Binding a Bifidobacterium helix-turn-helix protein

How can a small protein cover a greasy patch while satisfying the charges and exposed backbone around it? That is the problem posed by our target, a DNA binding HTH domain-containing protein from Bifidobacterium.

The target sequence is: MDSITTVNLLTTARLGVSHLHTAQMGISMQSMDSMKYSATVAKRVDKALSSAKFSVSEASEKSGIPRVTLTRRLRYPASSPFTVRELHQIAEAIGCDVSEFFVRDKKS

The starting minibinder, 72 residues long, is: SREELFKQARVILKILEARQRETGSERVARAIRRFQARVREISGDEEALRRYLEKFLDAPAPADILVSLANQ

The two are predicted to dock like this:
């Protein structure tokens, strides 16, 4: 009894802290979906930069986004997501349509 | 400028539409209708349009945040 309860408490405490932290960052279900979406957007931006043969430095210069900011968006998109303004600036800098950052390119 | 504001509105709309195609959600469809209606309503007032669009432009790009803003 206590062994199962102890394991459940430790598991619950870790999940509870993680879940509570997520809930405190906003509306729980929408916040989690937004974090997954932010990571997807960042991956697509990174792919678009690579495809256009832009380094992060070149993208920073042409978009007007500071390099530190751009790097943070690409590396830590859940806590530092791209803004709509930044995506627009990047799309114009590399000559692509902003919709490319949001198109599903693989089957569900 | 007014032209740039409408370009910005189209960028926001493209993001919302991509989310709608992904989800088929009525909540997203409503957000699109409300966003378009609000832009039409205030389009004759450049300052009001600028203030409205700034809420979206400076928001994180995850489409569900934009959906929530449009439905407020």
């Amino acid at each position: 009894m206590d062994s199962i309860t102890t394991v459940n408490l430790l598991t619950t405490a870790r999940l509870g802290v993680s879940h509570l932290h997520t809930a405190q960052m906003g509306i729980s279900m929408q916040s989690m979906d937004s974090m997954k979406y932010s990571a997807t957007v960042a991956k697509r931006v990174d792919k678009a930069l690579s495809s256009a043969k832009f380094s992060v430095s070149e993208a920073s210069e042409k978009s007007g986004i500071p390099r530190v900011t751009l790097t943070r968006r690409l590396r830590y998109p859940a806590s530092s997501p791209f803004t709509v303004r930044e995506l627009h600036q990047i799309a114009e800098a590399i000559g692509c349509d902003v919709s490319e950052f949001f198109v599903r390119d693989k089957k569900s | 400028s007014r032209e740039e504001l409408f370009k910005q509105a189209r960028v926001i709309l493209k993001i919302l539409e991509a989310r709608q195609r992904e989800t088929g959600s009525e909540r997203v469809a409503r957000a699109i209708r409300r966003f378009q209606a609000r832009v039409r309503e205030i389009s004759g007032d450049e300052e009001a349009l600028r203030r409205y669009l700034e809420k979206f432009l400076d928001a994180p790009a995850p489409a569900d945040i934009l959906v929530s803003l449009a439905n407020q």

All structures here, and all judgements of stronger or weaker binding, are computed rather than measured. Residues belong to the binder unless called the target's.

Initially, Val11 and Ile15 in helix 1 cover the target's Val84, His88, Val98 and Phe102, while Leu57, Ala59 and Ala61 hydrogen-bond backbone to backbone with the target. Each design modifies the best so far, called the working design.

Predicted binding improves after p.Ser68Asn, in helix 4. Neither serine nor asparagine keeps a lasting contact with the target, so the interface offers no explanation. Asn68 is carried forward.

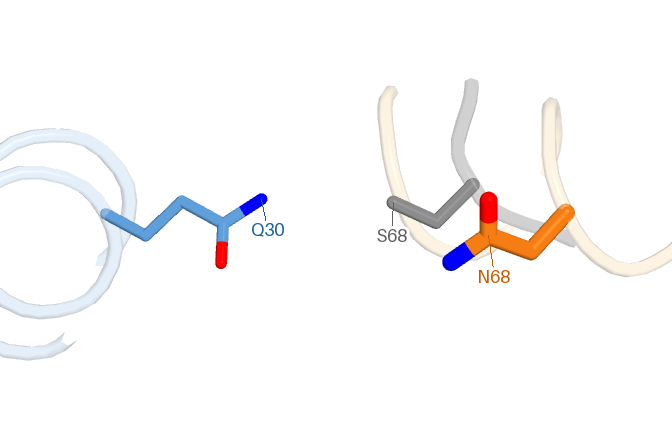
The edit p.Ser68Asn near the target's Gln30, with the old side chain gray, the new one orange and target residues blue. Throughout, dashed lines are the polar contacts of just the one model drawn; a bond that most other predictions lack is treated as absent in the text.

If p.Leu57Asp and p.Pro60Val go ahead, the working design is expected to remain much the better binder. In helix 3, Asp57 gains a salt bridge to the target's Arg85 but loses leucine's backbone bonds to target Val84 and Arg85. In the loop, Val60 leaves the target's Pro81 for its Phe82 and Leu87. A new charge pair may be poor compensation for disturbed backbone pairing.

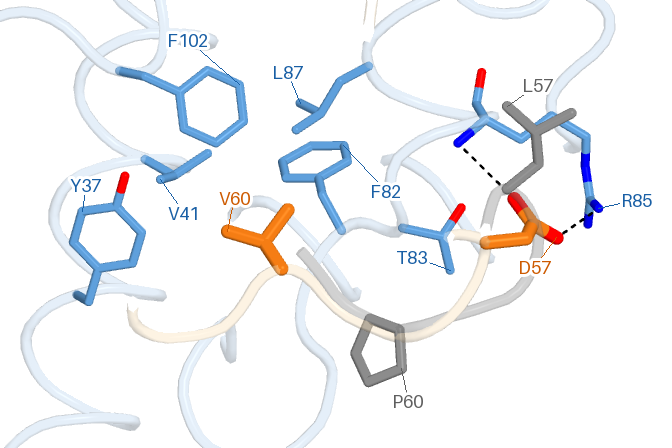
The edits p.Leu57Asp and p.Pro60Val with the target's Phe82, Arg85 and Leu87.

If the binder takes on p.Arg19Lys and p.Leu66Phe, its modelled engagement is severely impaired. Position 19 in helix 1 has no persistent partner either way, and position 66 in helix 4 still rests on the target's Val84. The ring may be too bulky, but the contacts do not show why the pair fails.

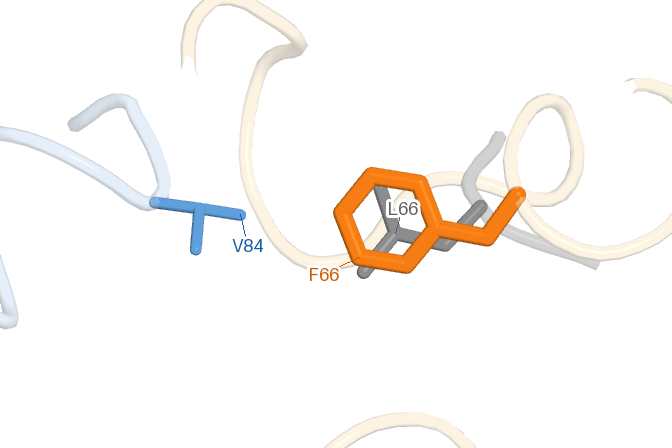
The edit p.Leu66Phe beside the target's Val84.

Computed binding deteriorates sharply after p.Lys14Tyr and p.Arg21Met, both in helix 1. Tyr14 lies against the target's Ser99 and Phe102 and hydrogen-bonds to its Arg104, while Met21 replaces a like-charge encounter with that arginine by packing. However, Lys14's salt bridge to the target's Asp97 disappears, which may outweigh these gains.

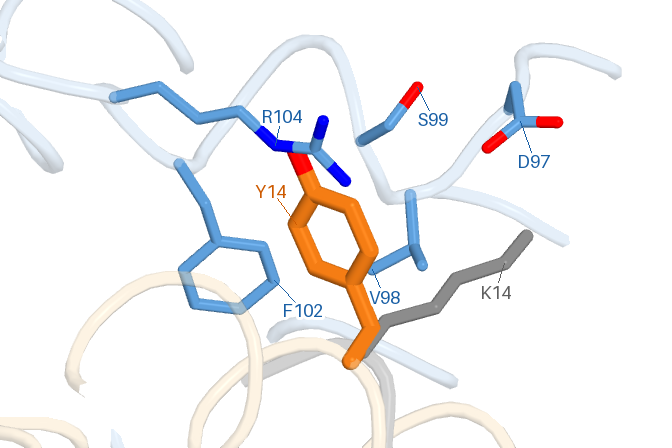
The edit p.Lys14Tyr among the target's Asp97, Ser99, Phe102 and Arg104.

With p.Ile12Tyr and p.Arg21Asn in helix 1, the working design is predicted to stay far ahead. Ile12 only grazes the target's Val84, and Arg21 sits near its Arg104. The variant cannot be placed reliably on the target, so we have no new contacts to interpret.

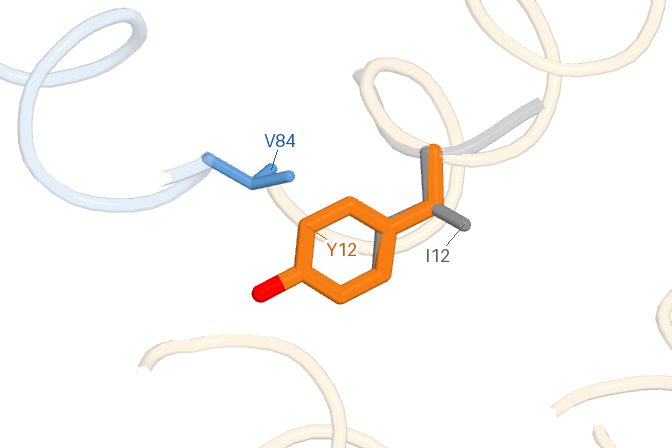
The edit p.Ile12Tyr near the target's Val84, with the variant overlaid on the earlier pose.

Introducing p.Val11Leu and p.Ala61Val is expected to impair engagement greatly. Leu11 keeps valine's partners and also reaches the target's Val84 and Phe102. In the loop, Val61 retains its backbone bond and adds contacts with target Tyr37 and Ser38. Yet Lys7 loses its salt bridge to the target's Glu92, suggesting that extra bulk unsettles the fit elsewhere.

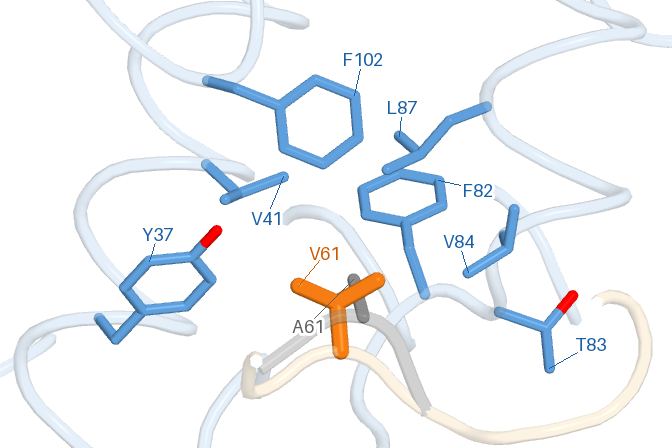
The edit p.Ala61Val with the target's Tyr37, Val41 and Phe82.

After p.Ala61Asn and p.Ala63Pro, predicted binding improves. Asn61 keeps the backbone pairing with the target's Phe82, adds hydrogen bonds to that backbone and to target Ser38, and nestles against target Val41 and Leu87. Pro63 touches the target's Tyr37 as alanine does, and may stiffen the start of helix 4. Pro62 loses contact with that tyrosine, while Arg21 gains a salt bridge to target Asp105. Both edits are kept and share the credit.

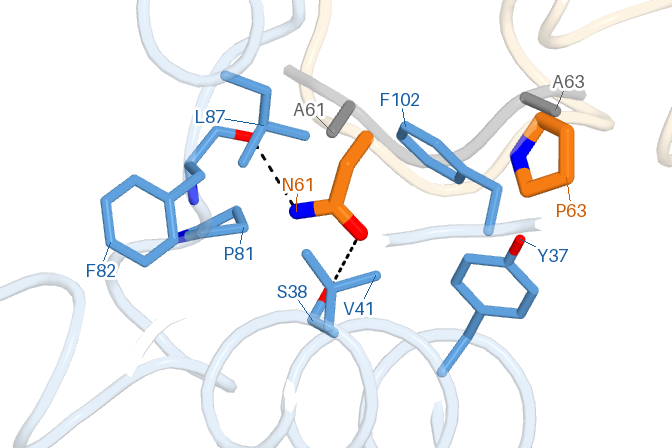
The edits p.Ala61Asn and p.Ala63Pro with the target's Tyr37, Ser38 and Phe82.

If p.Pro63Tyr follows, the working design remains by far the better predicted binder. Tyrosine still meets the target's Tyr37, but the binder shifts. Despite fresh contacts elsewhere, Ala59 loses its backbone bond to target Val84, Glu4 its hydrogen bond to target His88, and Arg21 its salt bridge. Since alanine and proline both fit, this position probably needs a compact residue.

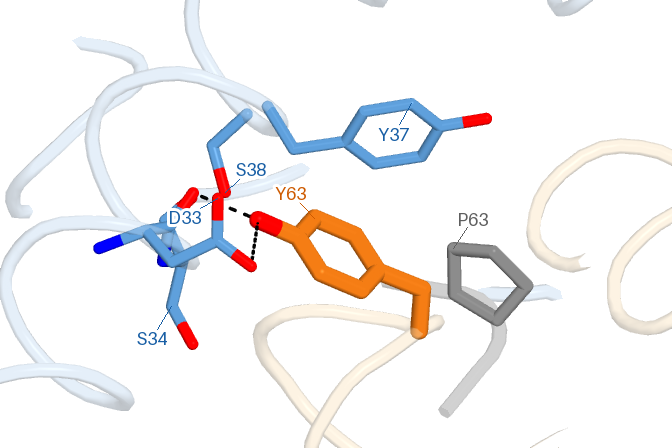
The edit p.Pro63Tyr beside the target's Ser34 and Tyr37.

If the binder takes on p.Leu57His, its computed engagement is badly impaired. Histidine leans on the target's Val84 and Arg85 but keeps the backbone bond only to the latter, and Glu4 and Arg21 again lose their partners. As with aspartate, a more polar replacement seems unable to hold this backbone where leucine does.

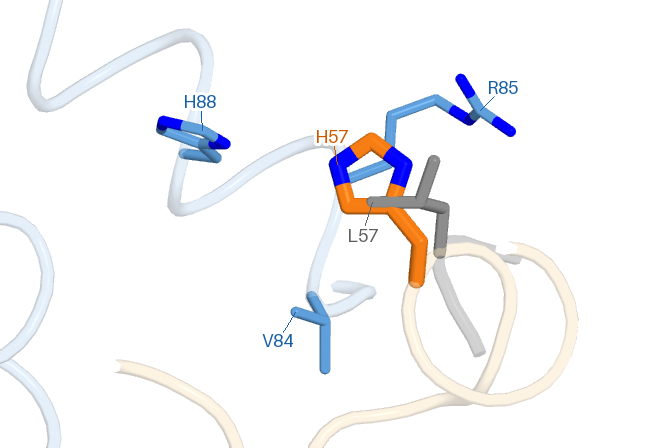
The edit p.Leu57His with the target's Val84, Arg85 and His88.

Modelled binding deteriorates after the loop edits p.Ala59Ile and p.Asn61Asp. Ile59 preserves alanine's backbone bond. Asp61 still bonds to the target's Ser38 and now touches its Tyr37, but gives up packing on target Val41 and Leu87 and the side-chain bond to the backbone of target Phe82. Unlike an amide, a carboxylate cannot donate a hydrogen bond, which may explain part of the decline.

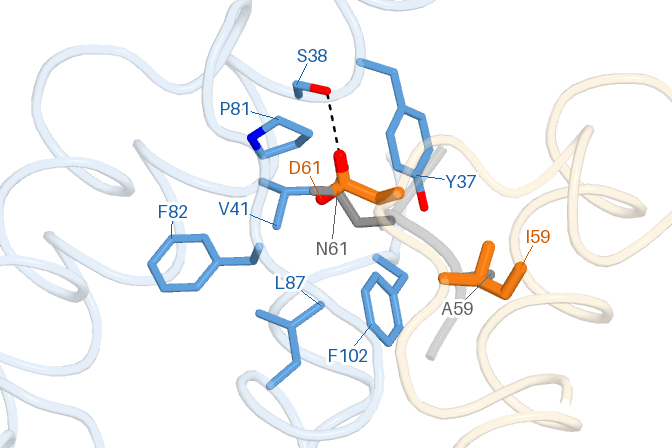
The edits p.Ala59Ile and p.Asn61Asp near the target's Ser38, Val41 and Phe82.

Should p.Phe56Thr go ahead, the working design is expected to be far superior. Either residue merely brushes the target's Val84 from helix 3, yet helix 1 changes partners: Glu4, Lys7 and Val11 lose contacts as Ile15, Arg19 and Glu22 gain others. Perhaps phenylalanine braces the binder's own fold.

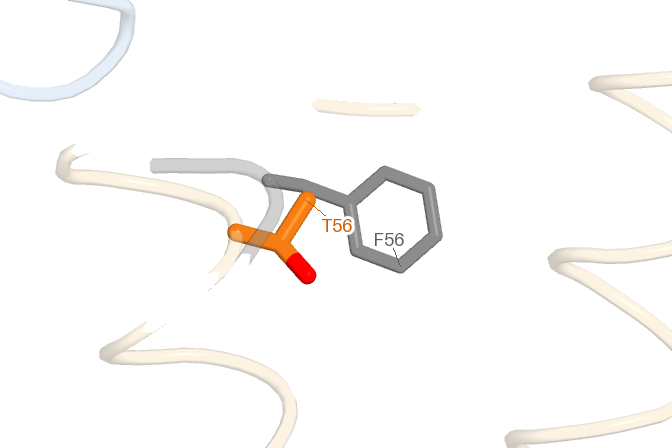
The edit p.Phe56Thr, with no target residue near enough to draw.

With p.Ala18Ile and p.Glu22Gln in helix 1, engagement is predicted to be enhanced. Where alanine scarcely reaches the target's Val103, Ile18 lies against its Ser99 and Arg104. Gln22 settles on target Asp105, whereas glutamate has no regular partner, although Arg21 loses its bridge to that aspartate. Longer reach and a neutral amide beside an acid plausibly help. Both edits join the working design.

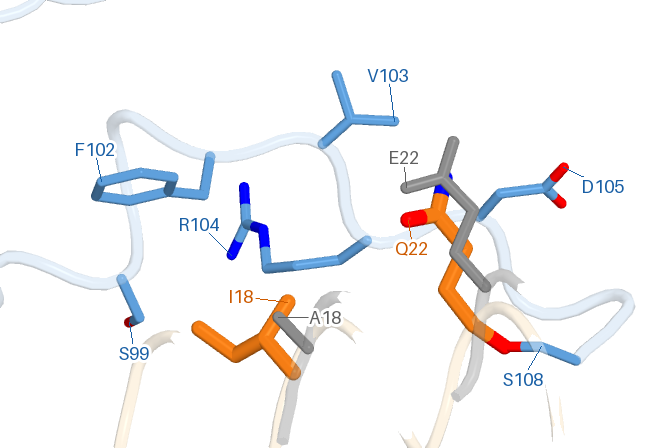
The edits p.Ala18Ile and p.Glu22Gln with the target's Ser99, Arg104 and Asp105.

Predicted binding falls steeply after p.Pro62Asp and p.Ile65Val. In the working design, the loop's Pro62 rests on the target's Ser34 and Tyr37; aspartate offers only a hydrogen bond to the serine. Asp64 also comes near the target's Asp33, so lost packing and repulsion may both contribute. Position 65 in helix 4 has no stable target contact either way.

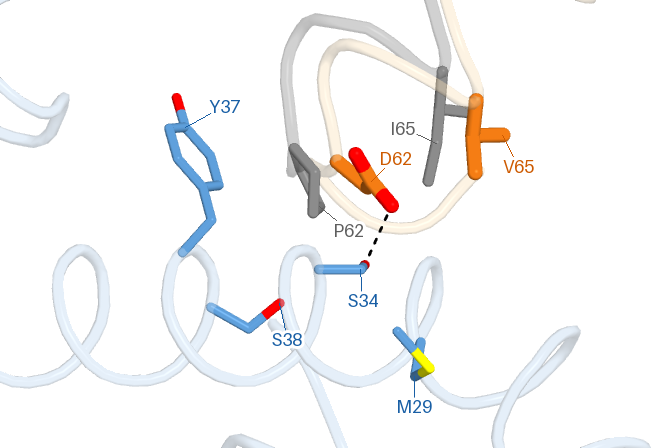
The edits p.Pro62Asp and p.Ile65Val near the target's Ser34 and Tyr37.

If p.Gln22Glu and p.Pro62Asp are made together, the working design remains the better binder in the model. Glu22 moves from the target's Asp105 to its Arg104, which Ile18 no longer touches, and Asp62 finds no lasting partner. This repeated setback with Asp62 points to the value of proline, though neither design isolates it.

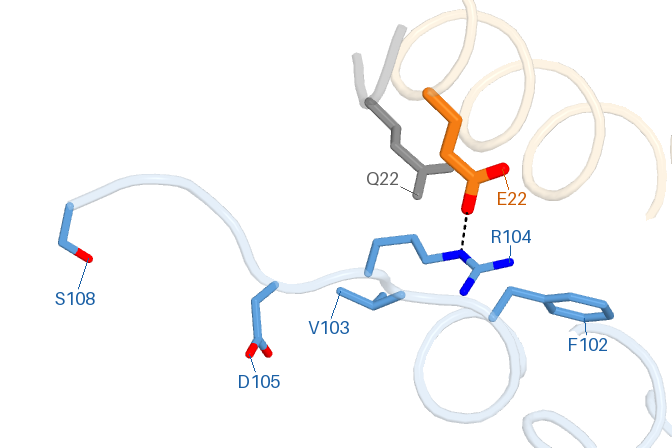
The edit p.Gln22Glu beside the target's Arg104 and Asp105.

If the binder adopts p.Lys14Tyr and p.Gln22Trp, its expected engagement is greatly impaired. Tyr14 again trades the salt bridge to target Asp97 for packing, and Trp22 leaves the target's Asp105 for its Lys36, Tyr37 and Thr40. The binder repositions, gaining contacts earlier in helix 1 but parting Ile15 from target Val84. The large rings may draw the helix into a poorer placement.

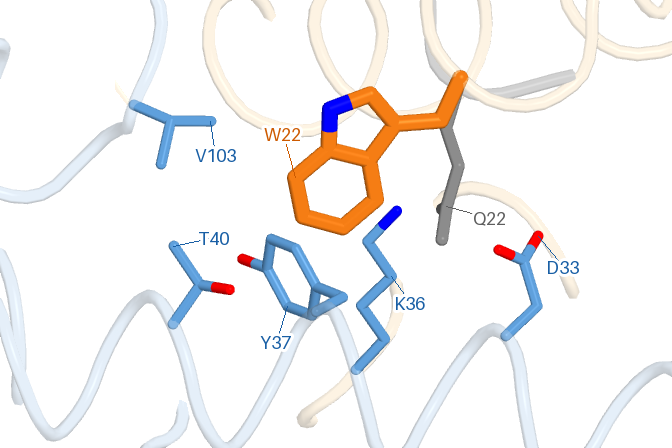
The edit p.Gln22Trp with the target's Lys36, Tyr37 and Thr40, the old binder overlaid on the new pose.

Computed binding remains comparable after p.Glu4Arg and p.Ile42Leu. In helix 1, Arg4 drops glutamate's hydrogen bond to the target's His88, suggesting that this bond is dispensable. Position 42 in helix 2 makes no sustained target contact with either side chain. Neither edit is kept.

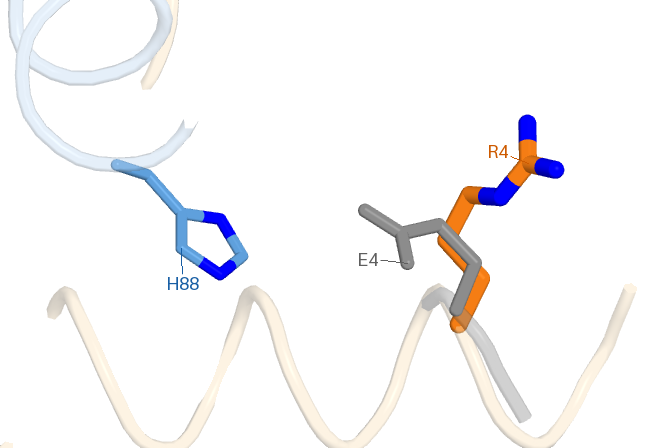
The edit p.Glu4Arg near the target's His88.

The best design overall carries p.Ala18Ile, p.Glu22Gln, p.Ala61Asn, p.Ala63Pro and p.Ser68Asn, and is predicted to bind far better than the start.

Its sequence is: SREELFKQARVILKILEIRQRQTGSERVARAIRRFQARVREISGDEEALRRYLEKFLDAPNPPDILVNLANQ

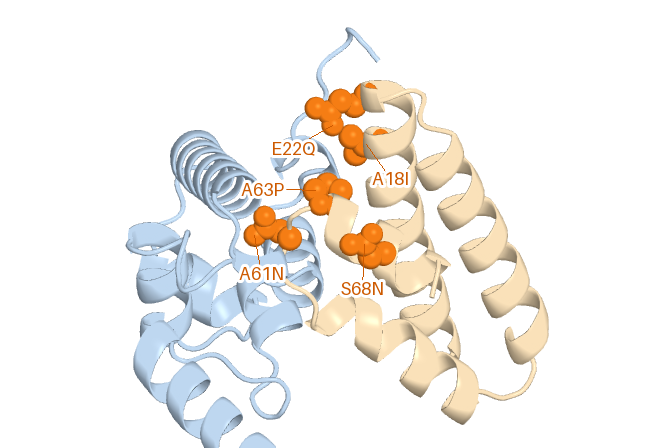
The final complex, with the target pale blue, the binder pale orange and side chains that differ from the start as orange spheres.

What does this target want? Along helix 1, the predictions favor aliphatic residues at 11, 15 and 18, lysines at 7 and 14 facing the target's Glu92 and Asp97, and neutral Gln22. Across helix 3 and the loop, they favor backbone pairing through Leu57, Ala59 and Asn61, with Asp58 opposite the target's Arg85, an amide side chain at 61, and compact prolines at 62 and 63 against the target's Tyr37. Phe56 and Asn68 are preferred despite little or no direct contact.

The predictions disfavor polar replacements at 56 and 57 and a large ring at 63. Less certainly, because those edits come in pairs, they also disfavor acids at 61 and 62 and aromatic residues at 12, 14, 22 and 66. Extra contacts seldom appear to pay when they cost the backbone pairing or the lysine salt bridges.